# Reading a nanobody interface on a DUF2158 protein

An arginine on a short loop is the most distinctive residue of this site, and beside it run strands bearing isoleucine, valine, leucine and alanine. The target is a DUF2158 domain-containing protein from Gammaproteobacteria, possibly just one domain of it, and the binder is a 122-residue nanobody.

Target sequence: MANLQPVVGTRYDIAPGEHMEIIAIGTRGIVVEYTDGRVELVDGDHWQVRQREVTRRSTVLKENGLRPQ

Starting nanobody: QVQLQESGGGLVQAGGSLRLSCAASGTDIGTNINGWYRQAPGKEREFVATIAPGDITNYADSVKGRFTISRDNAKNTVYLQMNSLKPEDTAVYYCAVIKFPDDSPNKVDLYWGQGTQVTVSS

Computed backbone of the complex, before any changes:
Amino acid sequence: MANLQPVVGTRYDIAPGEHMEIIAIGTRGIVVEYTDGRVELVDGDHWQVRQREVTRRSTVLKENGLRPQ
Amino acid sequence: QVQLQESGGGLVQAGGSLRLSCAASGTDIGTNINGWYRQAPGKEREFVATIAPGDITNYADSVKGRFTISRDNAKNTVYLQMNSLKPEDTAVYYCAVIKFPDDSPNKVDLYWGQGTQVTVSS
Repeated sequence: MANLQPVVGTRYDIAPGEHMEIIAIGTRGIVVEYTDGRVELVDGDHWQVRQREVTRRSTVLKENGLRPQ
Repeated sequence: QVQLQESGGGLVQAGGSLRLSCAASGTDIGTNINGWYRQAPGKEREFVATIAPGDITNYADSVKGRFTISRDNAKNTVYLQMNSLKPEDTAVYYCAVIKFPDDSPNKVDLYWGQGTQVTVSS
């Protein structure tokens, strides 16, 4: 039974011109980088919550600004 | 302070090989996650490979079986062996070091090299 696994290189658009990218996965957690170069370590216990939130923001952004035909 | 210097880029024909090097100073690479990323003109930066403590590796699907990340802790240097090169591998390749400070539960520092150009001609 598979849940979404973090994949290095996955990029989430979280606001116009802003993204969060998974740049590494280690024993301490998931390392993400933001557009401005800031990095953050998200431990595994908090990753699912973070992933759901950034996915939601990315979906809303696509609905509001970038509608494919 | 952490400094990274990439080398080994160049022009190579499709099917050829190159080995990239990233010499680090100011940190012990054996305790860090080390990685290679690449960016082609007009495209966003793309993950290539990482190596973590314990020699745990991770690769982008597009390079699996062709590229190998490794490190030599005595030389404090990370390598990317690139075999069976394709024109779509053409990019500037960046070394990255992800450092975990011992005393802070959520701190992580990221350092980038200046990049080395790899050009694969058909």

Every structure here is modelled, and every verdict on binding is a prediction drawn from those models, not a measurement. Numbering is sequential along each chain and follows no antibody scheme.

At the start, the nanobody's CDR3 lies across target Ile23, Arg28, Val31 and the stretch from Val39 to Leu41. In the framework, Tyr37 hydrogen-bonds to the backbone of target Ile23, and Phe47 rests on target Val8 and Gly9. Binder Glu44 forms a salt bridge with target Arg11, and binder Arg45 pairs with target Glu21 and Glu33.

All replacements are in the nanobody. Each mutant is built on, and compared with, the best design so far, which I call the incumbent.

## 1. N58E+F100W+L110Y

Asn58 in CDR2 only grazes target Val8. In CDR3, Phe100 sits against target Arg28, Val31 and Leu41, and Leu110 against target Ile23 and Val39.

The prediction classes this mutant as strongly affinity-reducing. No reliable bound arrangement emerges. Enlarging both CDR3 side chains may crowd the interface, but the blame cannot be assigned to any one replacement.

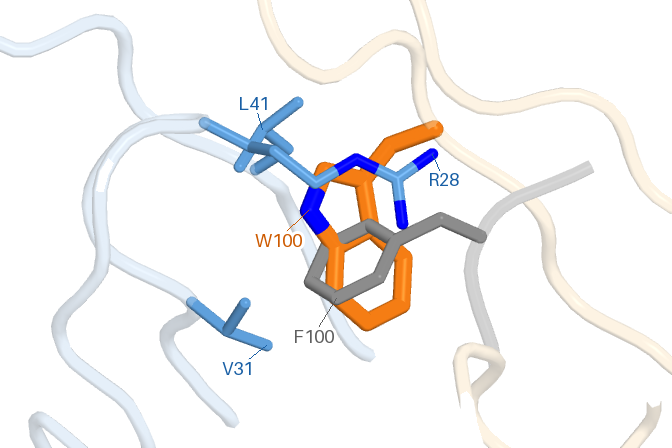
F100W beside target Arg28, Val31 and Leu41, with the old side chain gray, the new one orange and target residues blue. Here and below, any dashes link polar atoms that lie close in one sampled model; only those that persist from model to model count as bonds in the text.

## 2. F100D

This puts an acid in place of the ring that touches target Arg28, Val31 and Leu41.

The variant is predicted to bind worse. Asp100 does form a salt bridge with Arg28, and the backbone of binder Pro105 gains a hydrogen bond to that arginine. However, position 100 lets go of Val31 and Leu41, and binder Val108 loses target Glu40. An exposed ion pair probably cannot repay the lost hydrophobic burial.

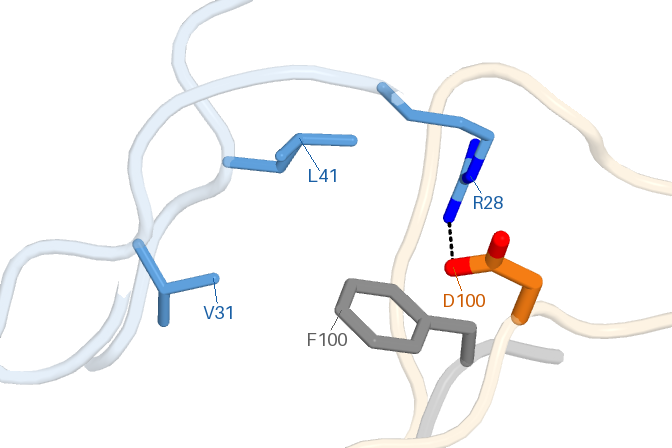
F100D with target Arg28, Val31 and Leu41.

## 3. A52E

Ala52 in CDR2 has no lasting contact with the target.

With the incumbent as reference, predicted affinity is about maintained. Glu52 reaches far enough to hydrogen-bond to the backbone of target Thr27. That bond may be worth little more than the bonds to water it displaces. The replacement is not kept.

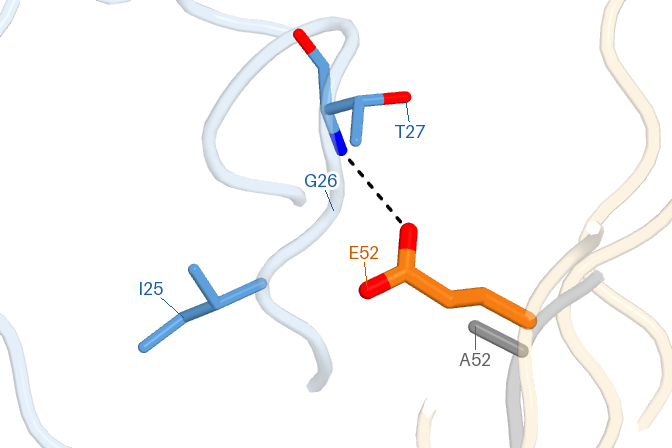
A52E near target Ile25, Gly26 and Thr27.

## 4. V108I

Val108 in CDR3 nestles among target Val31, Val39, Glu40 and Leu41. Isoleucine adds just one carbon.

The computed classification is affinity-reducing, by a large margin, and the model no longer places the nanobody with any certainty. Since this is the only replacement, I infer that valine already fills the available space. A chemically conservative swap can be drastic in a snug spot.

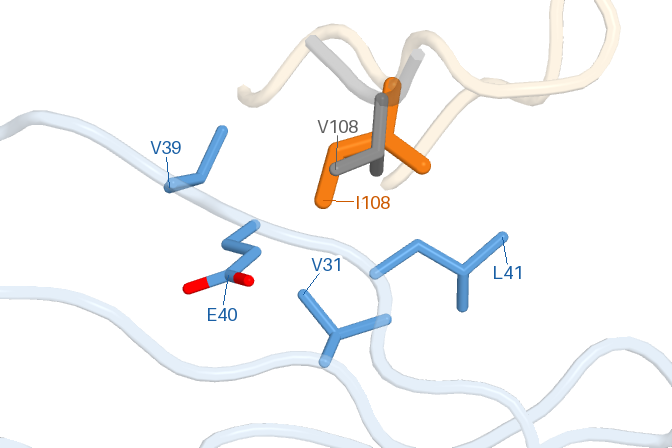
V108I among target Val31, Val39, Glu40 and Leu41.

## 5. N58D+I98N+D102E

Ile98 in CDR3 presses on target Ile23 and Val31. Asn58 and Asp102 are peripheral, brushing target Val8 and Arg28 respectively.

For this variant, the modelled interface binds worse, and its geometry is too uncertain to read. A polar amide facing two hydrophobic side chains makes I98N a plausible culprit, though it is not tested alone.

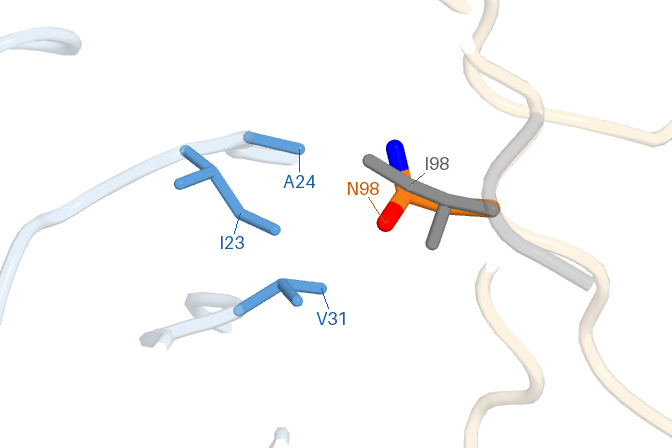
I98N with target Ile23, Ala24 and Val31.

## 6. I98W+N106V+V108Y

Ile98 covers target Ile23 and Val31, while Val108 meets Val31 and the Val39 to Leu41 stretch. Asn106, also in CDR3, skims target Leu41.

Predicted affinity falls steeply, and no trustworthy complex forms. If isoleucine is already too large at 108, tyrosine is unlikely to fit. That suspicion leaves the effects of Trp98 and Val106 unknown.

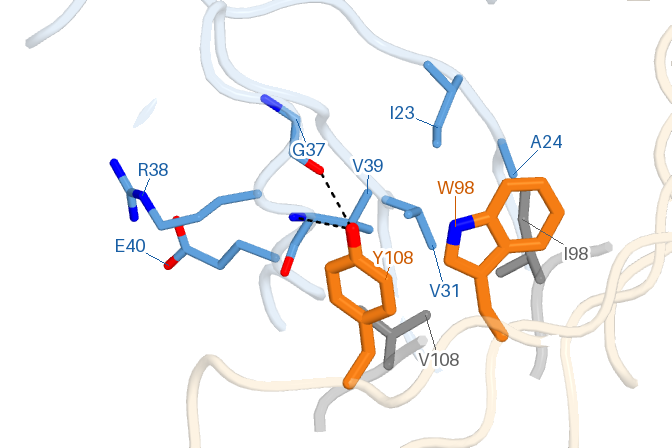
V108Y and I98W with target Ile23, Ala24, Val31 and Gly37 through Glu40.

## 7. F100L+P101A+L110Y

Phe100 lies on target Arg28, Val31 and Leu41, and the backbone of Pro101 hydrogen-bonds to Arg28. Leu110 touches target Ile23 and Val39.

This mutant is computed to be strongly affinity-reducing, with no dependable docking. It removes a ring, relaxes the loop backbone and adds bulk at 110, any of which could matter. L110Y also appears in mutant 1, which is suggestive but does not isolate it.

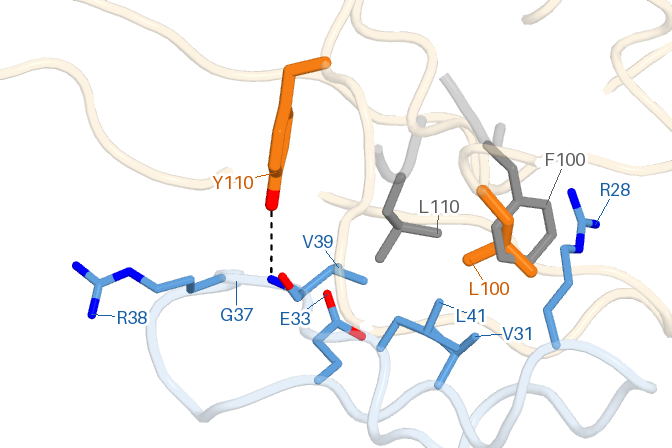
F100L and L110Y with target Arg28, Val31, Glu33, Gly37, Arg38, Val39 and Leu41.

## 8. N58D

Asn58, in slight contact with target Val8, becomes an acid of almost the same shape.

The variant is predicted to bind better, and it becomes the incumbent. Asp58 still only grazes Val8, so the contacts do not explain the gain. In hindsight, the trouble in mutant 5 more likely comes from its other replacements.

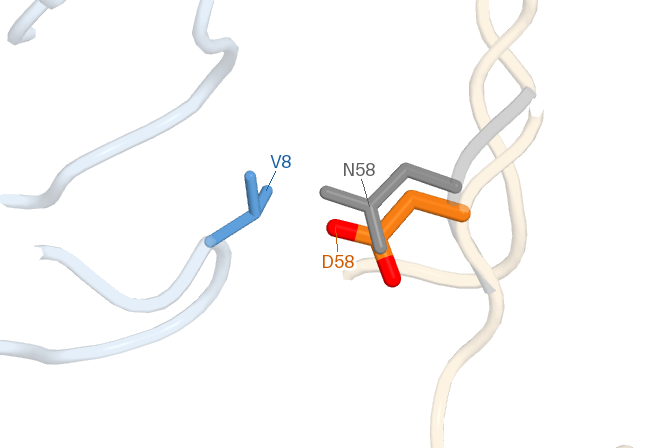
N58D beside target Val8.

## 9. N106D+V108I+L110P

Asn106 brushes target Leu41, Val108 sits between target Val31 and the Val39 to Leu41 stretch, and Leu110 leans on Ile23 and Val39.

Against the new incumbent, computed affinity drops sharply, and the binding mode is unresolved. V108I is damaging alone in mutant 4 and may suffice here. Proline at 110 could also distort the base of CDR3.

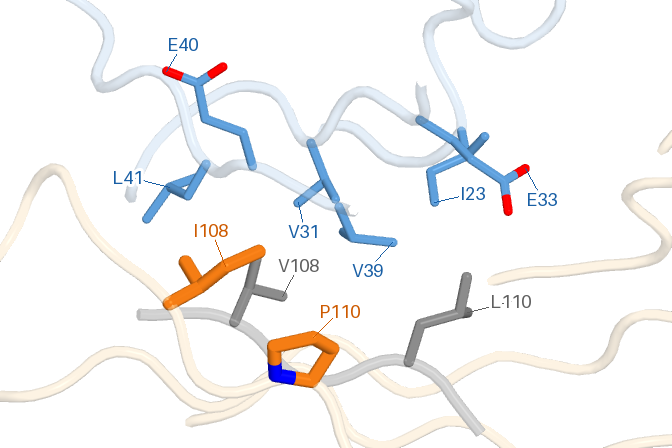
V108I and L110P with target Ile23, Val31, Glu33, Val39, Glu40 and Leu41.

## 10. I33N+I98V+P105L

Ile33 in CDR1 touches target Ala24, and Ile98 touches target Ile23 and Val31. Pro105 in CDR3 makes glancing contact with target Arg28 and Leu41.

The predicted class is affinity-reducing, again by a lot, and the model settles on no convincing complex. Both isoleucine replacements remove hydrophobic surface over neighbouring target residues, which is one possible cause. Losing the proline may also change the loop's shape.

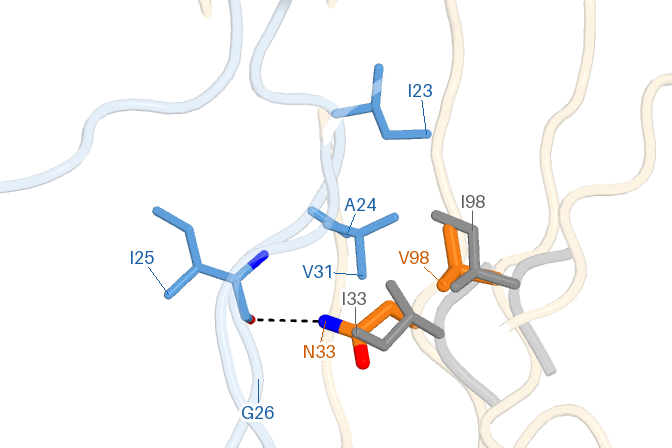
I98V and I33N with target Ile23 through Gly26, and Val31.

## 11. A52E

Ala52 still makes no steady contact, but this time the replacement is made alongside Asp58.

For this variant, the interface is expected to bind worse. Glu52 merely skirts target Ile25, Gly26 and Thr27, without the hydrogen bond seen in mutant 3. It may be paying the cost of bringing a charge near the surface without finding a partner.

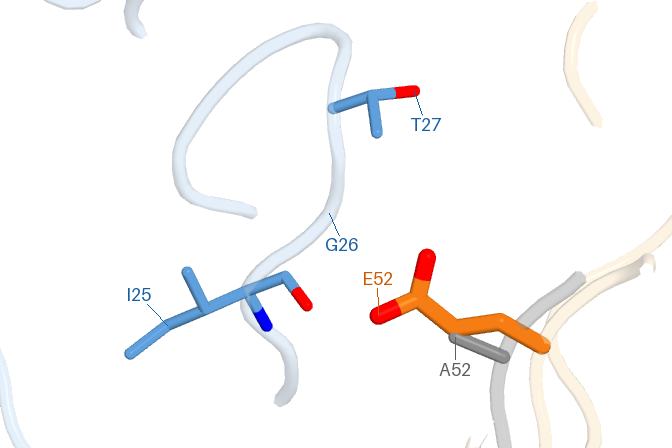
A52E alongside target Ile25, Gly26 and Thr27.

## 12. P101L

In the incumbent, Pro101 has only a light touch on target Arg28.

Modelled affinity stays about level. Leu101 makes no persistent contact, and binder Phe100 and Val108 both lose their packing on target Val31. The proline seems dispensable, although the contacts do not show why those losses cost so little. The incumbent stays.

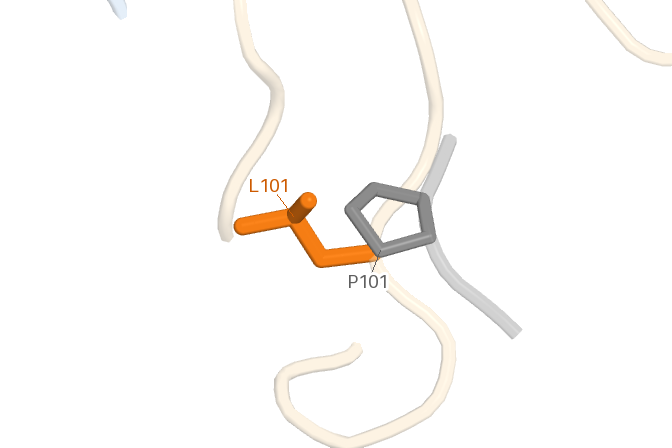
P101L, with no target residue near enough to be drawn.

## 13. I33W+A52E+I98F

Ile33 rests on target Ala24 alone, Ala52 stands clear of the target, and Ile98 lies on target Ile23 and Val31.

The prediction here is strongly affinity-enhancing, and this mutant takes over as incumbent. Trp33 spreads across target Ala24, Ile25, Gly26, Arg28 and Val31, while Phe98 keeps Ile23 and Val31 and adds Ala24. Glu52 packs against target Gly26 and Thr27, hydrogen-bonding to both the backbone and side chain of Thr27. Elsewhere, binder Asn106 gains a main-chain hydrogen bond with the backbone of target Leu41, and Leu110 gives up Ile23.

Small residues such as alanine and glycine leave room for a flat ring to lie close, so the aromatics plausibly fill space that the isoleucines leave empty. They may also hold the target loop where Glu52 can use it, since A52E alone gives no gain. Still, the improvement belongs to the combination.

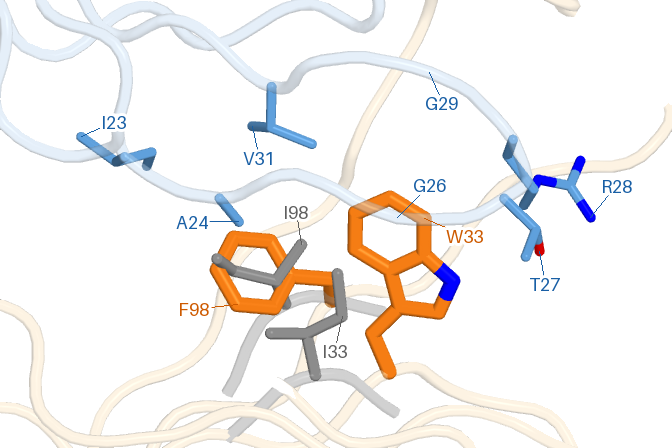
I33W and I98F with target Ile23, Ala24, Gly26 through Gly29, and Val31.

## 14. W33E+V108Y+L110W

Trp33 spans target Ala24 to Gly26, Arg28 and Val31. Val108 holds its place by target Val31 and Val39 to Leu41, and Leu110 touches Val39.

The variant is predicted to bind far worse, with no credible bound structure. It swaps a broad ring for a charge and puts large rings where aliphatic side chains fit. Either could be disruptive, and their effects cannot be separated.

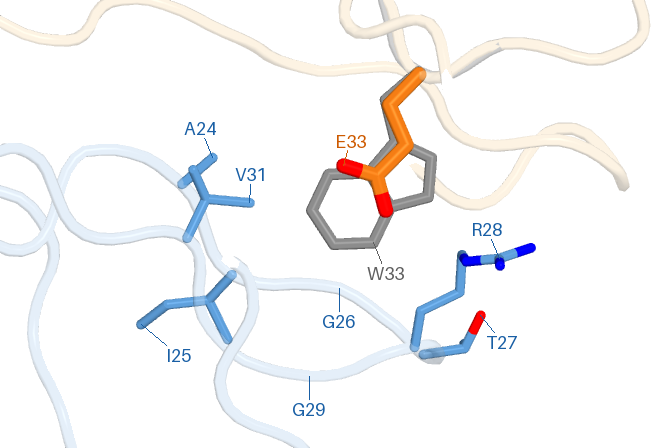
W33E laid onto the earlier design's pose, with target Ala24 through Gly29, and Val31.

## 15. D58S

Asp58 now lightly touches target Val8 and Ile25.

Computed affinity is essentially unchanged. Ser58 has no regular target contact, and the side chain of binder Asn106 picks up a hydrogen bond to the backbone of target Leu41. In this background the negative charge at 58 appears unnecessary, which cautions against reading mutant 8 as simple electrostatics. Asp58 is retained.

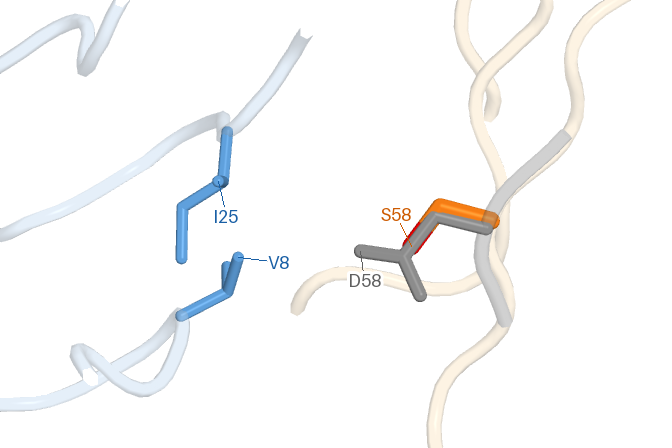
D58S near target Val8 and Ile25.

## 16. W33H

Trp33, lying over target Ala24, Ile25, Gly26, Arg28 and Val31, becomes a smaller, more polar ring.

This mutant is predicted to be affinity-reducing. His33 keeps only Arg28. As a single replacement, it is the best evidence that tryptophan itself contributes, probably through the breadth of surface it covers.

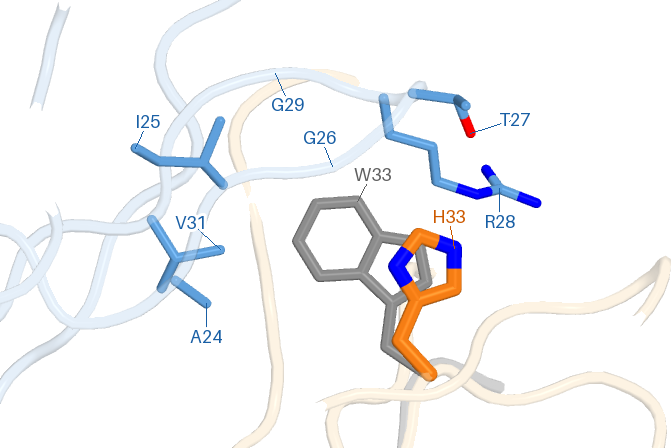
W33H with target Ala24 through Gly29, and Val31.

## What this target wants

The best design is mutant 13, which carries I33W+A52E+N58D+I98F. It is predicted to bind far better than the start, and its interface is modelled with confidence.

Final nanobody: QVQLQESGGGLVQAGGSLRLSCAASGTDIGTNWNGWYRQAPGKEREFVATIEPGDITDYADSVKGRFTISRDNAKNTVYLQMNSLKPEDTAVYYCAVFKFPDDSPNKVDLYWGQGTQVTVSS

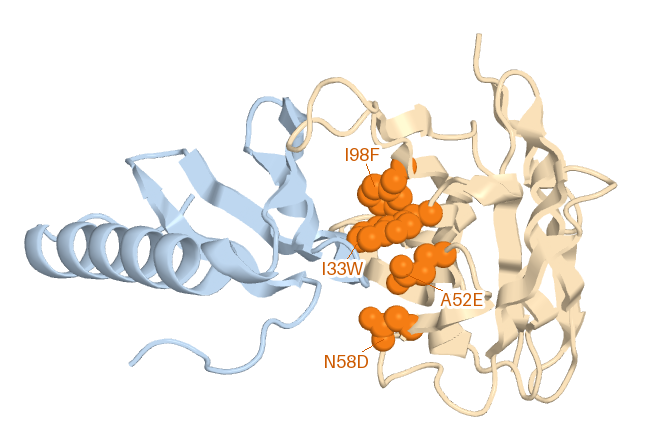
The whole final complex, with the target pale blue, the binder pale orange and side chains that differ from the start as orange spheres.

The predictions favor hydrophobic coverage centred on target Val31. On the binder, that means a broad tryptophan at 33 over the strand and loop from Ala24 to Arg28, phenylalanine at 98 over Ile23 and Ala24, and phenylalanine at 100 between Arg28 and Leu41. Position 108 appears to need a side chain no bigger than valine. Leucine is the safest choice at 110, although it is only ever replaced together with other residues.

Polar contacts surround this core. Binder Glu52 bonds to target Thr27, but features in a predicted gain only alongside Trp33 and Phe98. The untested framework contacts largely persist, with binder Tyr37 on the backbone of target Ile23, Phe47 on target Val8, Glu44 on target Arg11 and Arg45 on target Glu33. Binder positions 58 and 101 allow some variation.

The models argue against enlarging position 108, shrinking the ring at 33, adding Glu52 on its own, or trading the packing of Phe100 for a salt bridge to target Arg28.